Designing a minibinder for Sphingobacterium LuxR

The target is the regulatory protein LuxR from Sphingobacterium.

Target sequence: MSHFKIVNQRIPAGIEGKGYEFFYSEKDQVIKCTHMGRTIVWDDVPEEGLEIIYEDMAKHPDVVMHIKDWNIHDPREMAKQYIFCRFGDFDGDPDIDENGKVGYAEYFDCGLRGVCKYEGKICTTIKLENGELTKRELEVLKLVAKGKLNKEIADELEIVEHTVNSHIQNIQQKGNFFRKLEMIVFAKDRNLV

Starting binder sequence: SLEELLIKYKRDLFFWKMMYKVYQLYPGSSEEEIEEAKKKAEFYREIVEELEKLVEEERKRNQ

Computed backbone of the complex, before any changes:
Amino acid sequence: MSHFKIVNQRIPAGIEGKGYEFFYSEKDQVIKCTHMGRTIVWDDVPEEGLEIIYEDMAKHPDVVMHIKDWNIHDPREMAKQYIFCRFGDFDGDPDIDENGKVGYAEYFDCGLRGVCKYEGKICTTIKLENGELTKRELEVLKLVAKGKLNKEIADELEIVEHTVNSHIQNIQQKGNFFRKLEMIVFAKDRNLV
Amino acid sequence: SLEELLIKYKRDLFFWKMMYKVYQLYPGSSEEEIEEAKKKAEFYREIVEELEKLVEEERKRNQ
Repeated sequence: MSHFKIVNQRIPAGIEGKGYEFFYSEKDQVIKCTHMGRTIVWDDVPEEGLEIIYEDMAKHPDVVMHIKDWNIHDPREMAKQYIFCRFGDFDGDPDIDENGKVGYAEYFDCGLRGVCKYEGKICTTIKLENGELTKRELEVLKLVAKGKLNKEIADELEIVEHTVNSHIQNIQQKGNFFRKLEMIVFAKDRNLV
Repeated sequence: SLEELLIKYKRDLFFWKMMYKVYQLYPGSSEEEIEEAKKKAEFYREIVEELEKLVEEERKRNQ
């Protein structure tokens, strides 16, 4: 008999403490941040937060140089792009904790997956046990998880059904998915659909 | 104000410290890029240090 059951609740870290959690607001089309019990916009991030971001950027020189190659040279815009690509998803864990430690980059579907020159170079990709999903494979996975038939997928992506089957086989191999249901569960668990 | 100037120059300092480390670590960086970032970081460091002294002096006068 259990004397007591603890129910864990996820609370946005930036609301309760001195940490920062960044996210992209689709409604407002802007990067926002929870910090010190408030939600603020990117332009209001204090200089202490920017210092922490720049220090994290210094640990990833190839990421910074890709942002420069993208012709983003303004210091605040470089930091903004860095944060957007790496921490734009709201997941309840702080991106910068109360001690100033920056977490690991997060998957975030900014709407440019599959077409961005810098996909996987600035942002993170969907990494599976045996590889990373390509743009086309991710498109197929999303449609499978929405319940589309292979013929419907082929028509929507303007490819032949044989090519859809090849993408499904590649996804299955990369993720060690033996059944279609496992692909669907994975996609829903990752909020891809 | 002195505090606003301090904030402005701290932002420049933080950025150029980051760029100096980035250029040092990135295999395609030229010697000119590394030296420029180093000089800019040192320039802003000196300004920030002087502004910190002035801000502290102003606080003491106002206490």

All structures and binding effects described here are predicted by computer rather than measured.

1. Problem: Binder Y23 rests against target M65 and K68. What does swapping Y to E at position 23 do? Solution: Computed binding goes down, and the starting design remains the current lead. E23 forms a salt bridge with target K68, as does binder R11 with target E47, but these apparently cannot replace the ring's packing against M65.

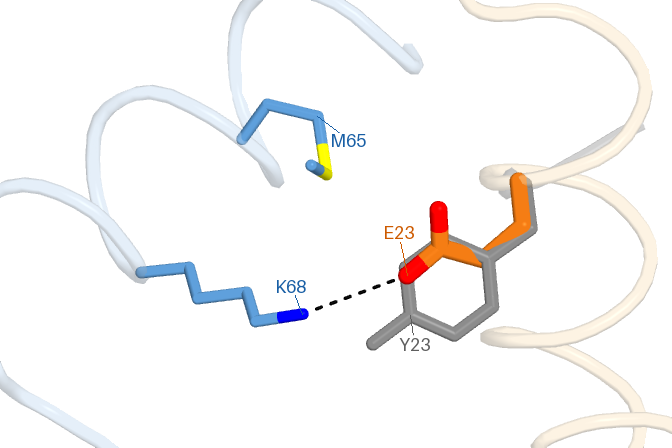
Y to E at position 23 beside target M65 and K68, with the old side chain gray, the new one orange and target residues blue. Here and below, any dashes link polar atoms that lie close in one sampled model; some don't hold up in repeat predictions, and the text doesn't count them.

2. Problem: Binder F15 touches target Y54, P75 and M78, while binder M18 touches target Y54, M57, A58 and V64. What follows from F to V at position 15 with M to E at position 18? Solution: Predicted affinity falls sharply, and no reliable bound arrangement emerges. Shrinking one hydrophobic side chain and charging another could each be responsible.

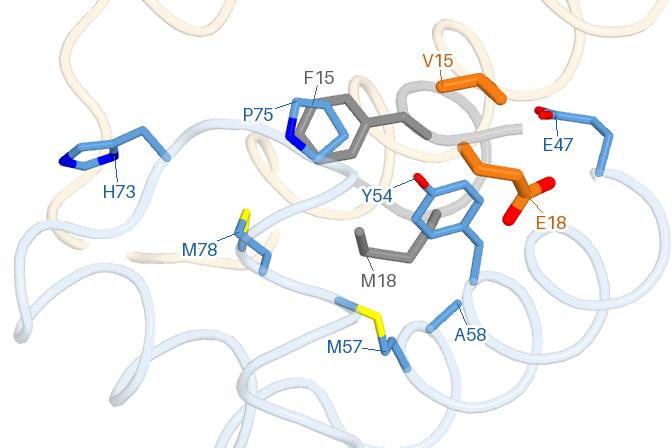
The swaps to V15 and E18 near target Y54, M57, A58, P75 and M78.

3. Problem: What about F to Y at position 15 alone, adding a hydroxyl to the ring that meets target Y54, P75 and M78? Solution: Computed binding goes up, making this the current lead. Y15 keeps the same partners, so the contacts do not explain the gain.

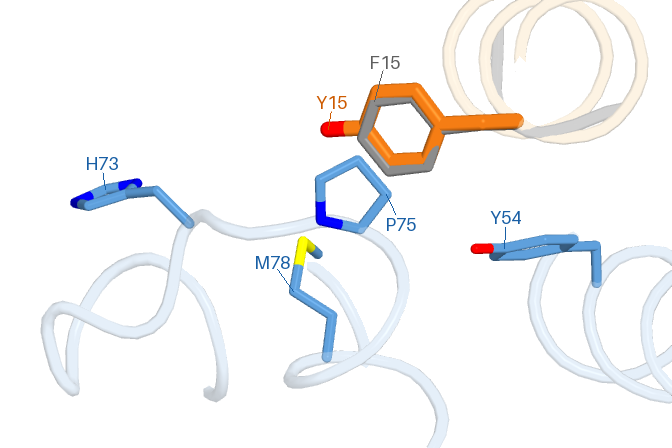
F to Y at position 15, with target Y54, H73, P75 and M78.

4. Problem: Binder M18 sits against target Y54, M57, A58 and V64, and binder loop residue Y26 against target P61, D62 and M65. How do M to Q at position 18 and Y to M at position 26 fare? Solution: Predicted affinity falls steeply, leaving the binder's placement uncertain. A polar amide may suit the hydrophobic patch poorly, or the loop may need its ring.

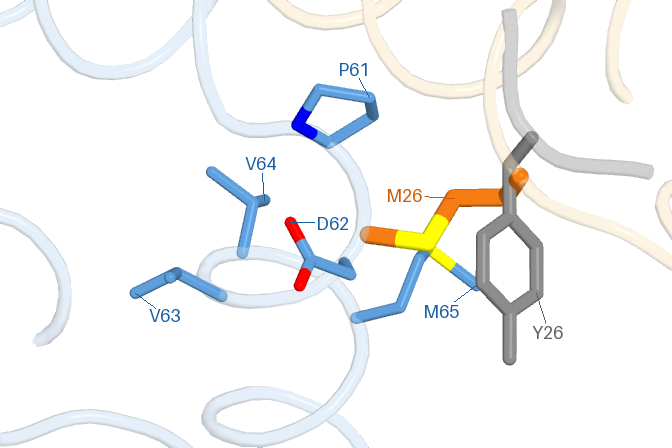
Y to M at position 26, overlaid on the earlier pose, near target P61, D62 and M65.

5. Problem: Binder F14 contacts target E51 and Y54, and binder Y15 contacts target Y54, P75 and M78. What happens with F to N at position 14 and Y to S at position 15? Solution: Computed binding goes far down, with no dependable model of the complex. Small polar side chains probably cannot cover target Y54 as the rings do.

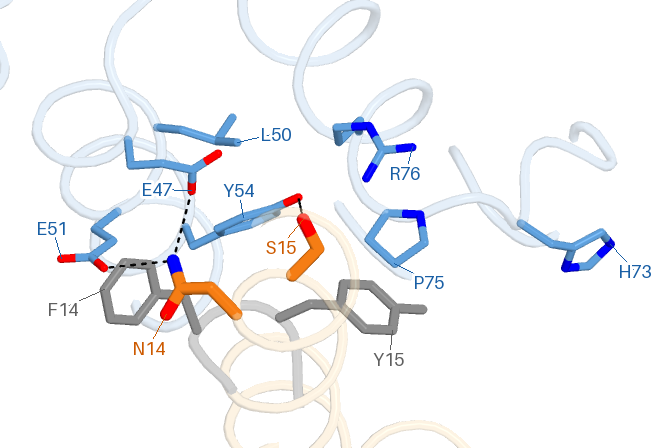
The swaps to N14 and S15 near target E51, Y54 and P75.

6. Problem: K8 and K17, on the binder's first helix, make no lasting contact with the target. Do K to E at position 8 and K to R at position 17 matter? Solution: Predicted affinity rises, and both swaps enter the current lead. E8 still has no steady partner, while R17 forms salt bridges with target E51 and E55. Arginine's broad charged tip plausibly suits these acids, although neither swap is tested alone.

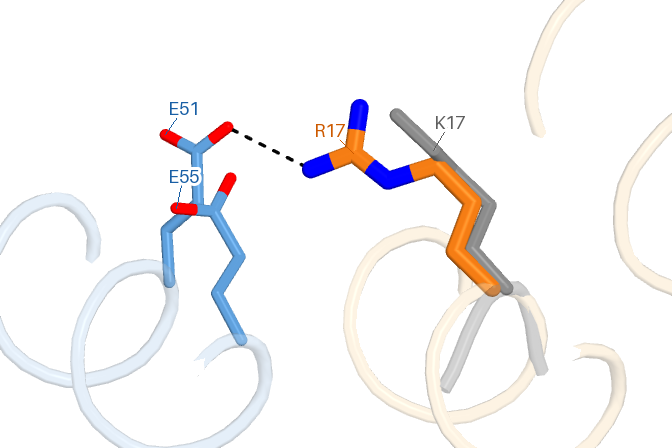
K to R at position 17, with target E51 and E55.

7. Problem: Binder F14 now touches target E47, E51 and Y54, and binder Y15 touches target Y54, P75 and M78. What comes of F to W at position 14 with Y to H at position 15? Solution: Computed binding goes down. W14 also reaches target L50, while H15 loses M78. Binder K10 gains a salt bridge to target E47, and binder R17 loses its bridge to E51. The bulkier tryptophan may disturb its neighbours, but either swap could contribute.

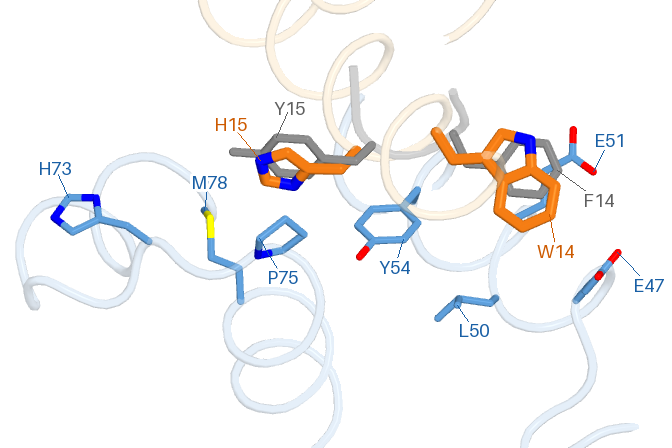
The swaps to W14 and H15 among target E47, L50, E51, Y54, P75 and M78.

8. Problem: What does F to N at position 14 do by itself, replacing the ring that lies on target E47, E51 and Y54? Solution: Predicted affinity falls a long way. N14 retains only Y54, while binder Y15 loses target Y54 and binder M18 loses target V64. The ring seems to help seat the neighbouring stretch of helix.

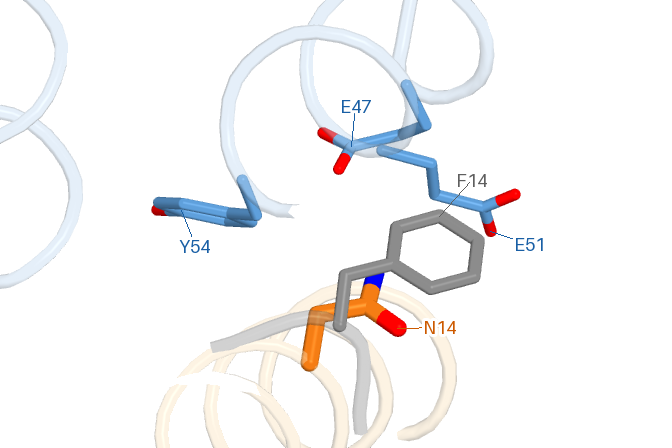
F to N at position 14, with target E47, E51 and Y54.

9. Problem: Binder Y15 meets target Y54, P75 and M78, and binder L25 meets target P61. How does the design respond to Y to E at position 15 and L to F at position 25? Solution: Computed binding goes down sharply, and the binder cannot be placed reliably. A charge on the largely hydrophobic patch is a likely cost, though the effect of F25 is unresolved.

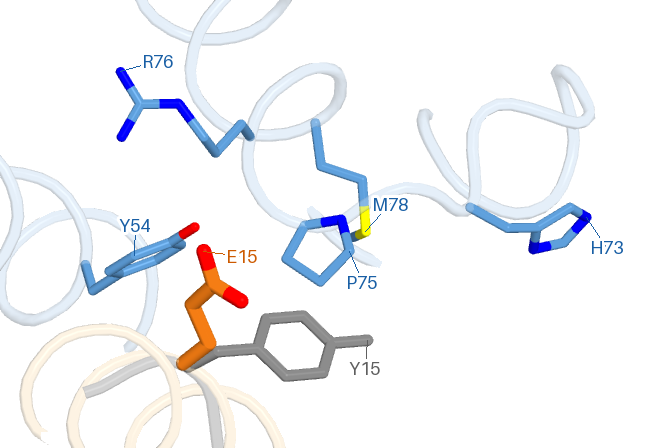
Y to E at position 15, overlaid on the earlier pose, near target Y54, P75 and M78.

10. Problem: Binder R17 pairs with target E51 and E55. What follows from R to P at position 17? Solution: Predicted affinity falls. P17 has no stable target contact, although binder K10 now touches target E47. The lost salt bridges probably matter, and proline may also distort the helix.

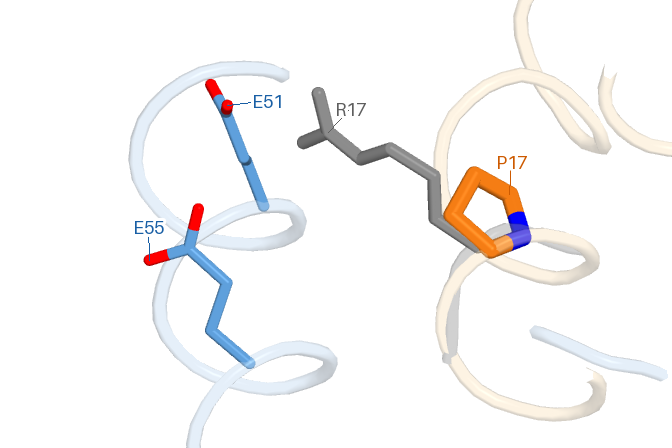
R to P at position 17, with target E51 and E55.

11. Problem: Binder R17 bridges target E51 and E55, while binder V22 nestles among target P61, V64 and M65. What about R to D at position 17 with V to I at position 22? Solution: Computed binding goes far down, and no convincing complex appears. Aspartate may repel the target's acids, and isoleucine may crowd its site.

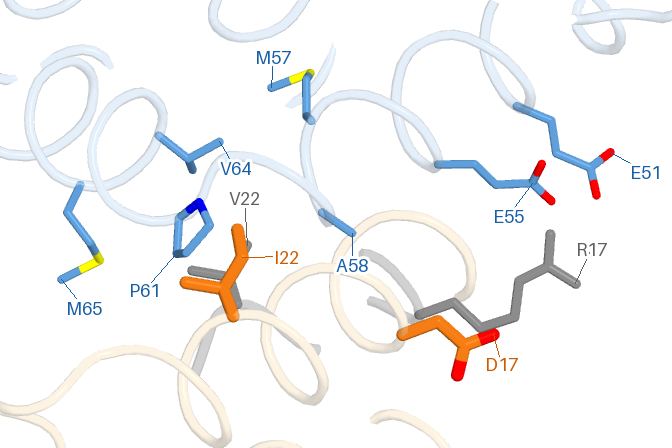
The swaps to D17 and I22, with target E51, E55, P61, V64 and M65.

12. Problem: Binder R11 touches target L50 and lies near target R76, also positively charged; binder Y15 touches target Y54, P75 and M78. What do R to V at position 11 and Y to H at position 15 do? Solution: Predicted affinity rises, and the current lead takes both swaps. V11 lies against target Y54 and R76, and H15 keeps Y54 and P75. Target E47 gains contact with binder I7 and a salt bridge with binder K10. Relief of charge repulsion is a plausible reason, though the swaps are not separated.

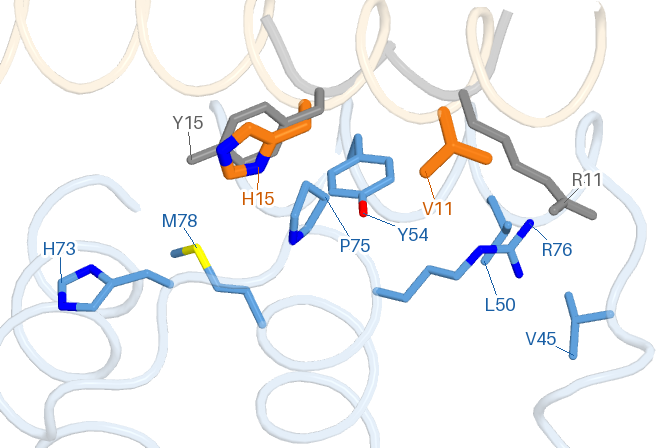
The swaps to V11 and H15 near target L50, Y54, P75, R76 and M78.

13. Problem: Binder F14 covers target E47, E51 and Y54, and binder Y23 leans on target M65. What results from F to W at position 14 and Y to W at position 23? Solution: Computed binding goes down steeply, without a trustworthy bound structure. Either tryptophan may be too bulky for its site.

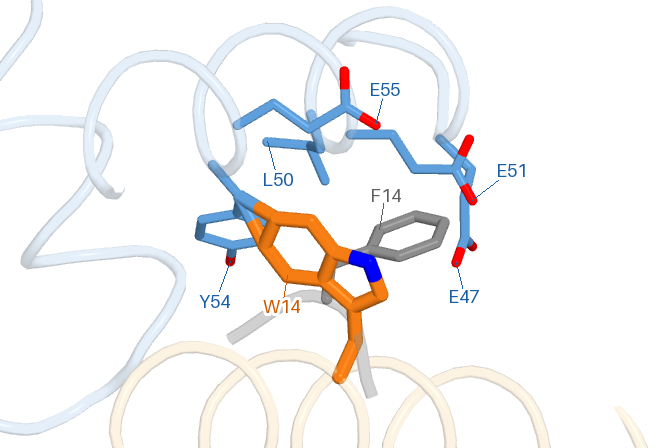
F to W at position 14, with target E47, L50, E51 and Y54.

14. Problem: Binder K21 touches target A58, while R61 on the binder's second helix has no steady target partner. How do K to E at position 21 and R to K at position 61 fare? Solution: Predicted affinity is essentially unchanged, so the current lead stays. E21 still touches A58 and K61 remains unengaged, suggesting that charge matters little at position 21.

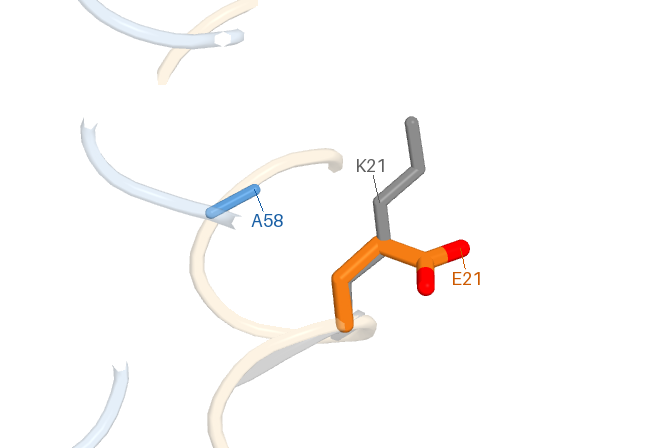
K to E at position 21 beside target A58.

15. Problem: Binder V22 sits among target P61, V64 and M65. What does V to I at position 22 do alone? Solution: Computed binding goes down by a large margin. I22 additionally reaches target A58, but binder I7, V11 and R17 lose their links to target E47, Y54 and E51, respectively. The extra carbon may lever the helix out of place.

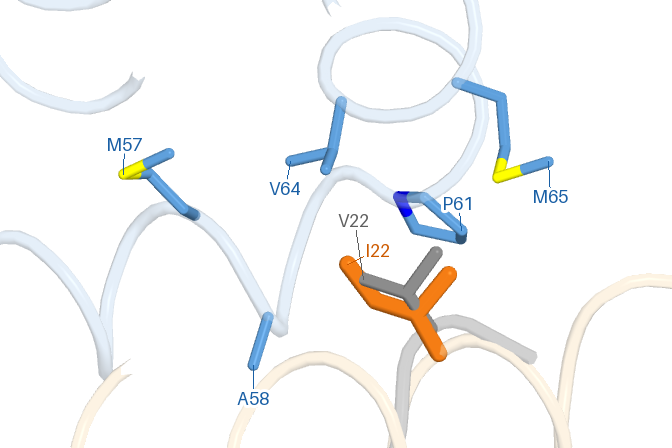
V to I at position 22, with target A58, P61, V64 and M65.

16. Problem: Binder I7 contacts target E47, and binder K21 contacts target A58. What happens with I to P at position 7 and K to W at position 21? Solution: Predicted affinity falls heavily, and no clear binding arrangement is found. Proline could disrupt the first helix, and tryptophan could crowd the interface.

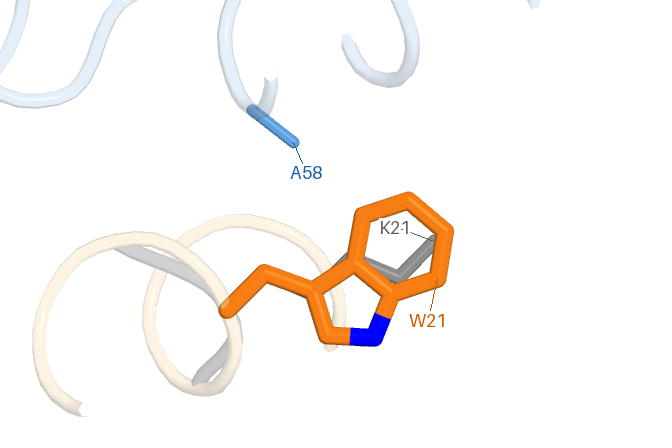
K to W at position 21, overlaid on the earlier pose, beside target A58.

17. Problem: Binder H15 rests on target Y54 and P75. What does H to F at position 15 change? Solution: Computed binding holds about level, and the current lead keeps H15. F15 adds contact with target M78, and binder V11 with target L50, yet either ring appears to serve about equally well.

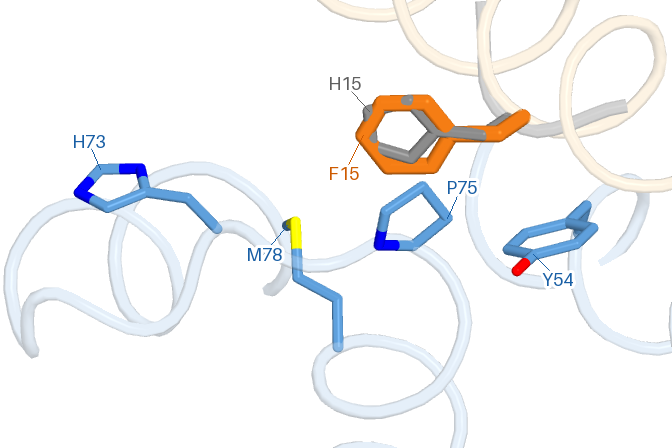
H to F at position 15, with target Y54, H73, P75 and M78.

The best design overall comes from trial 12, with predicted affinity far above that of the start. It carries K to E at position 8, R to V at position 11, F to H at position 15 and K to R at position 17.

Final binder sequence: SLEELLIEYKVDLFHWRMMYKVYQLYPGSSEEEIEEAKKKAEFYREIVEELEKLVEEERKRNQ

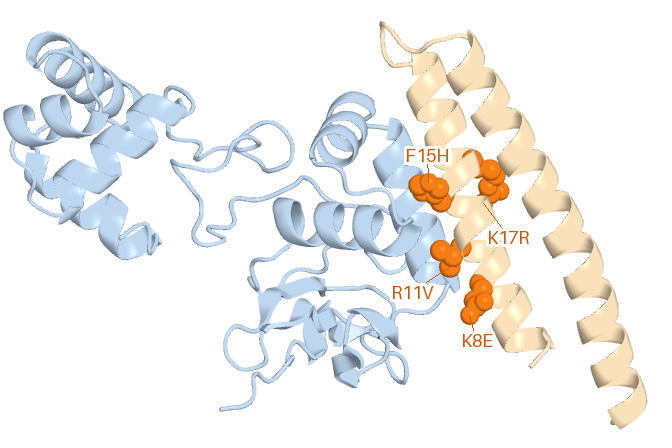
The final complex, with the target pale blue, the binder pale orange and side chains that differ from the start as orange spheres.

The predictions favor a binder whose first helix lays closely fitted, mostly hydrophobic side chains along the target. Binder position 14 prefers phenylalanine against target E47, E51 and Y54. Position 15 suits an aromatic ring against target Y54 and P75: tyrosine outdoes phenylalanine in one setting, and histidine matches phenylalanine in another. Position 22 prefers compact valine among target P61, V64 and M65, and position 23 prefers tyrosine to glutamate beside target M65. Binder M18 and Y26 also pack broadly, although neither is changed alone.

Around this core, the predictions favor designs with arginine at binder position 17 facing target E51 and uncharged valine at position 11 beside target R76, while position 21 accepts either charge. They disfavor a small polar residue at position 14, extra bulk at position 22 and proline in the binding helix. On the less certain evidence of paired swaps, they also disfavor nonaromatic residues at position 15, polar or charged residues at position 18, and tryptophan at positions 14, 21 and 23.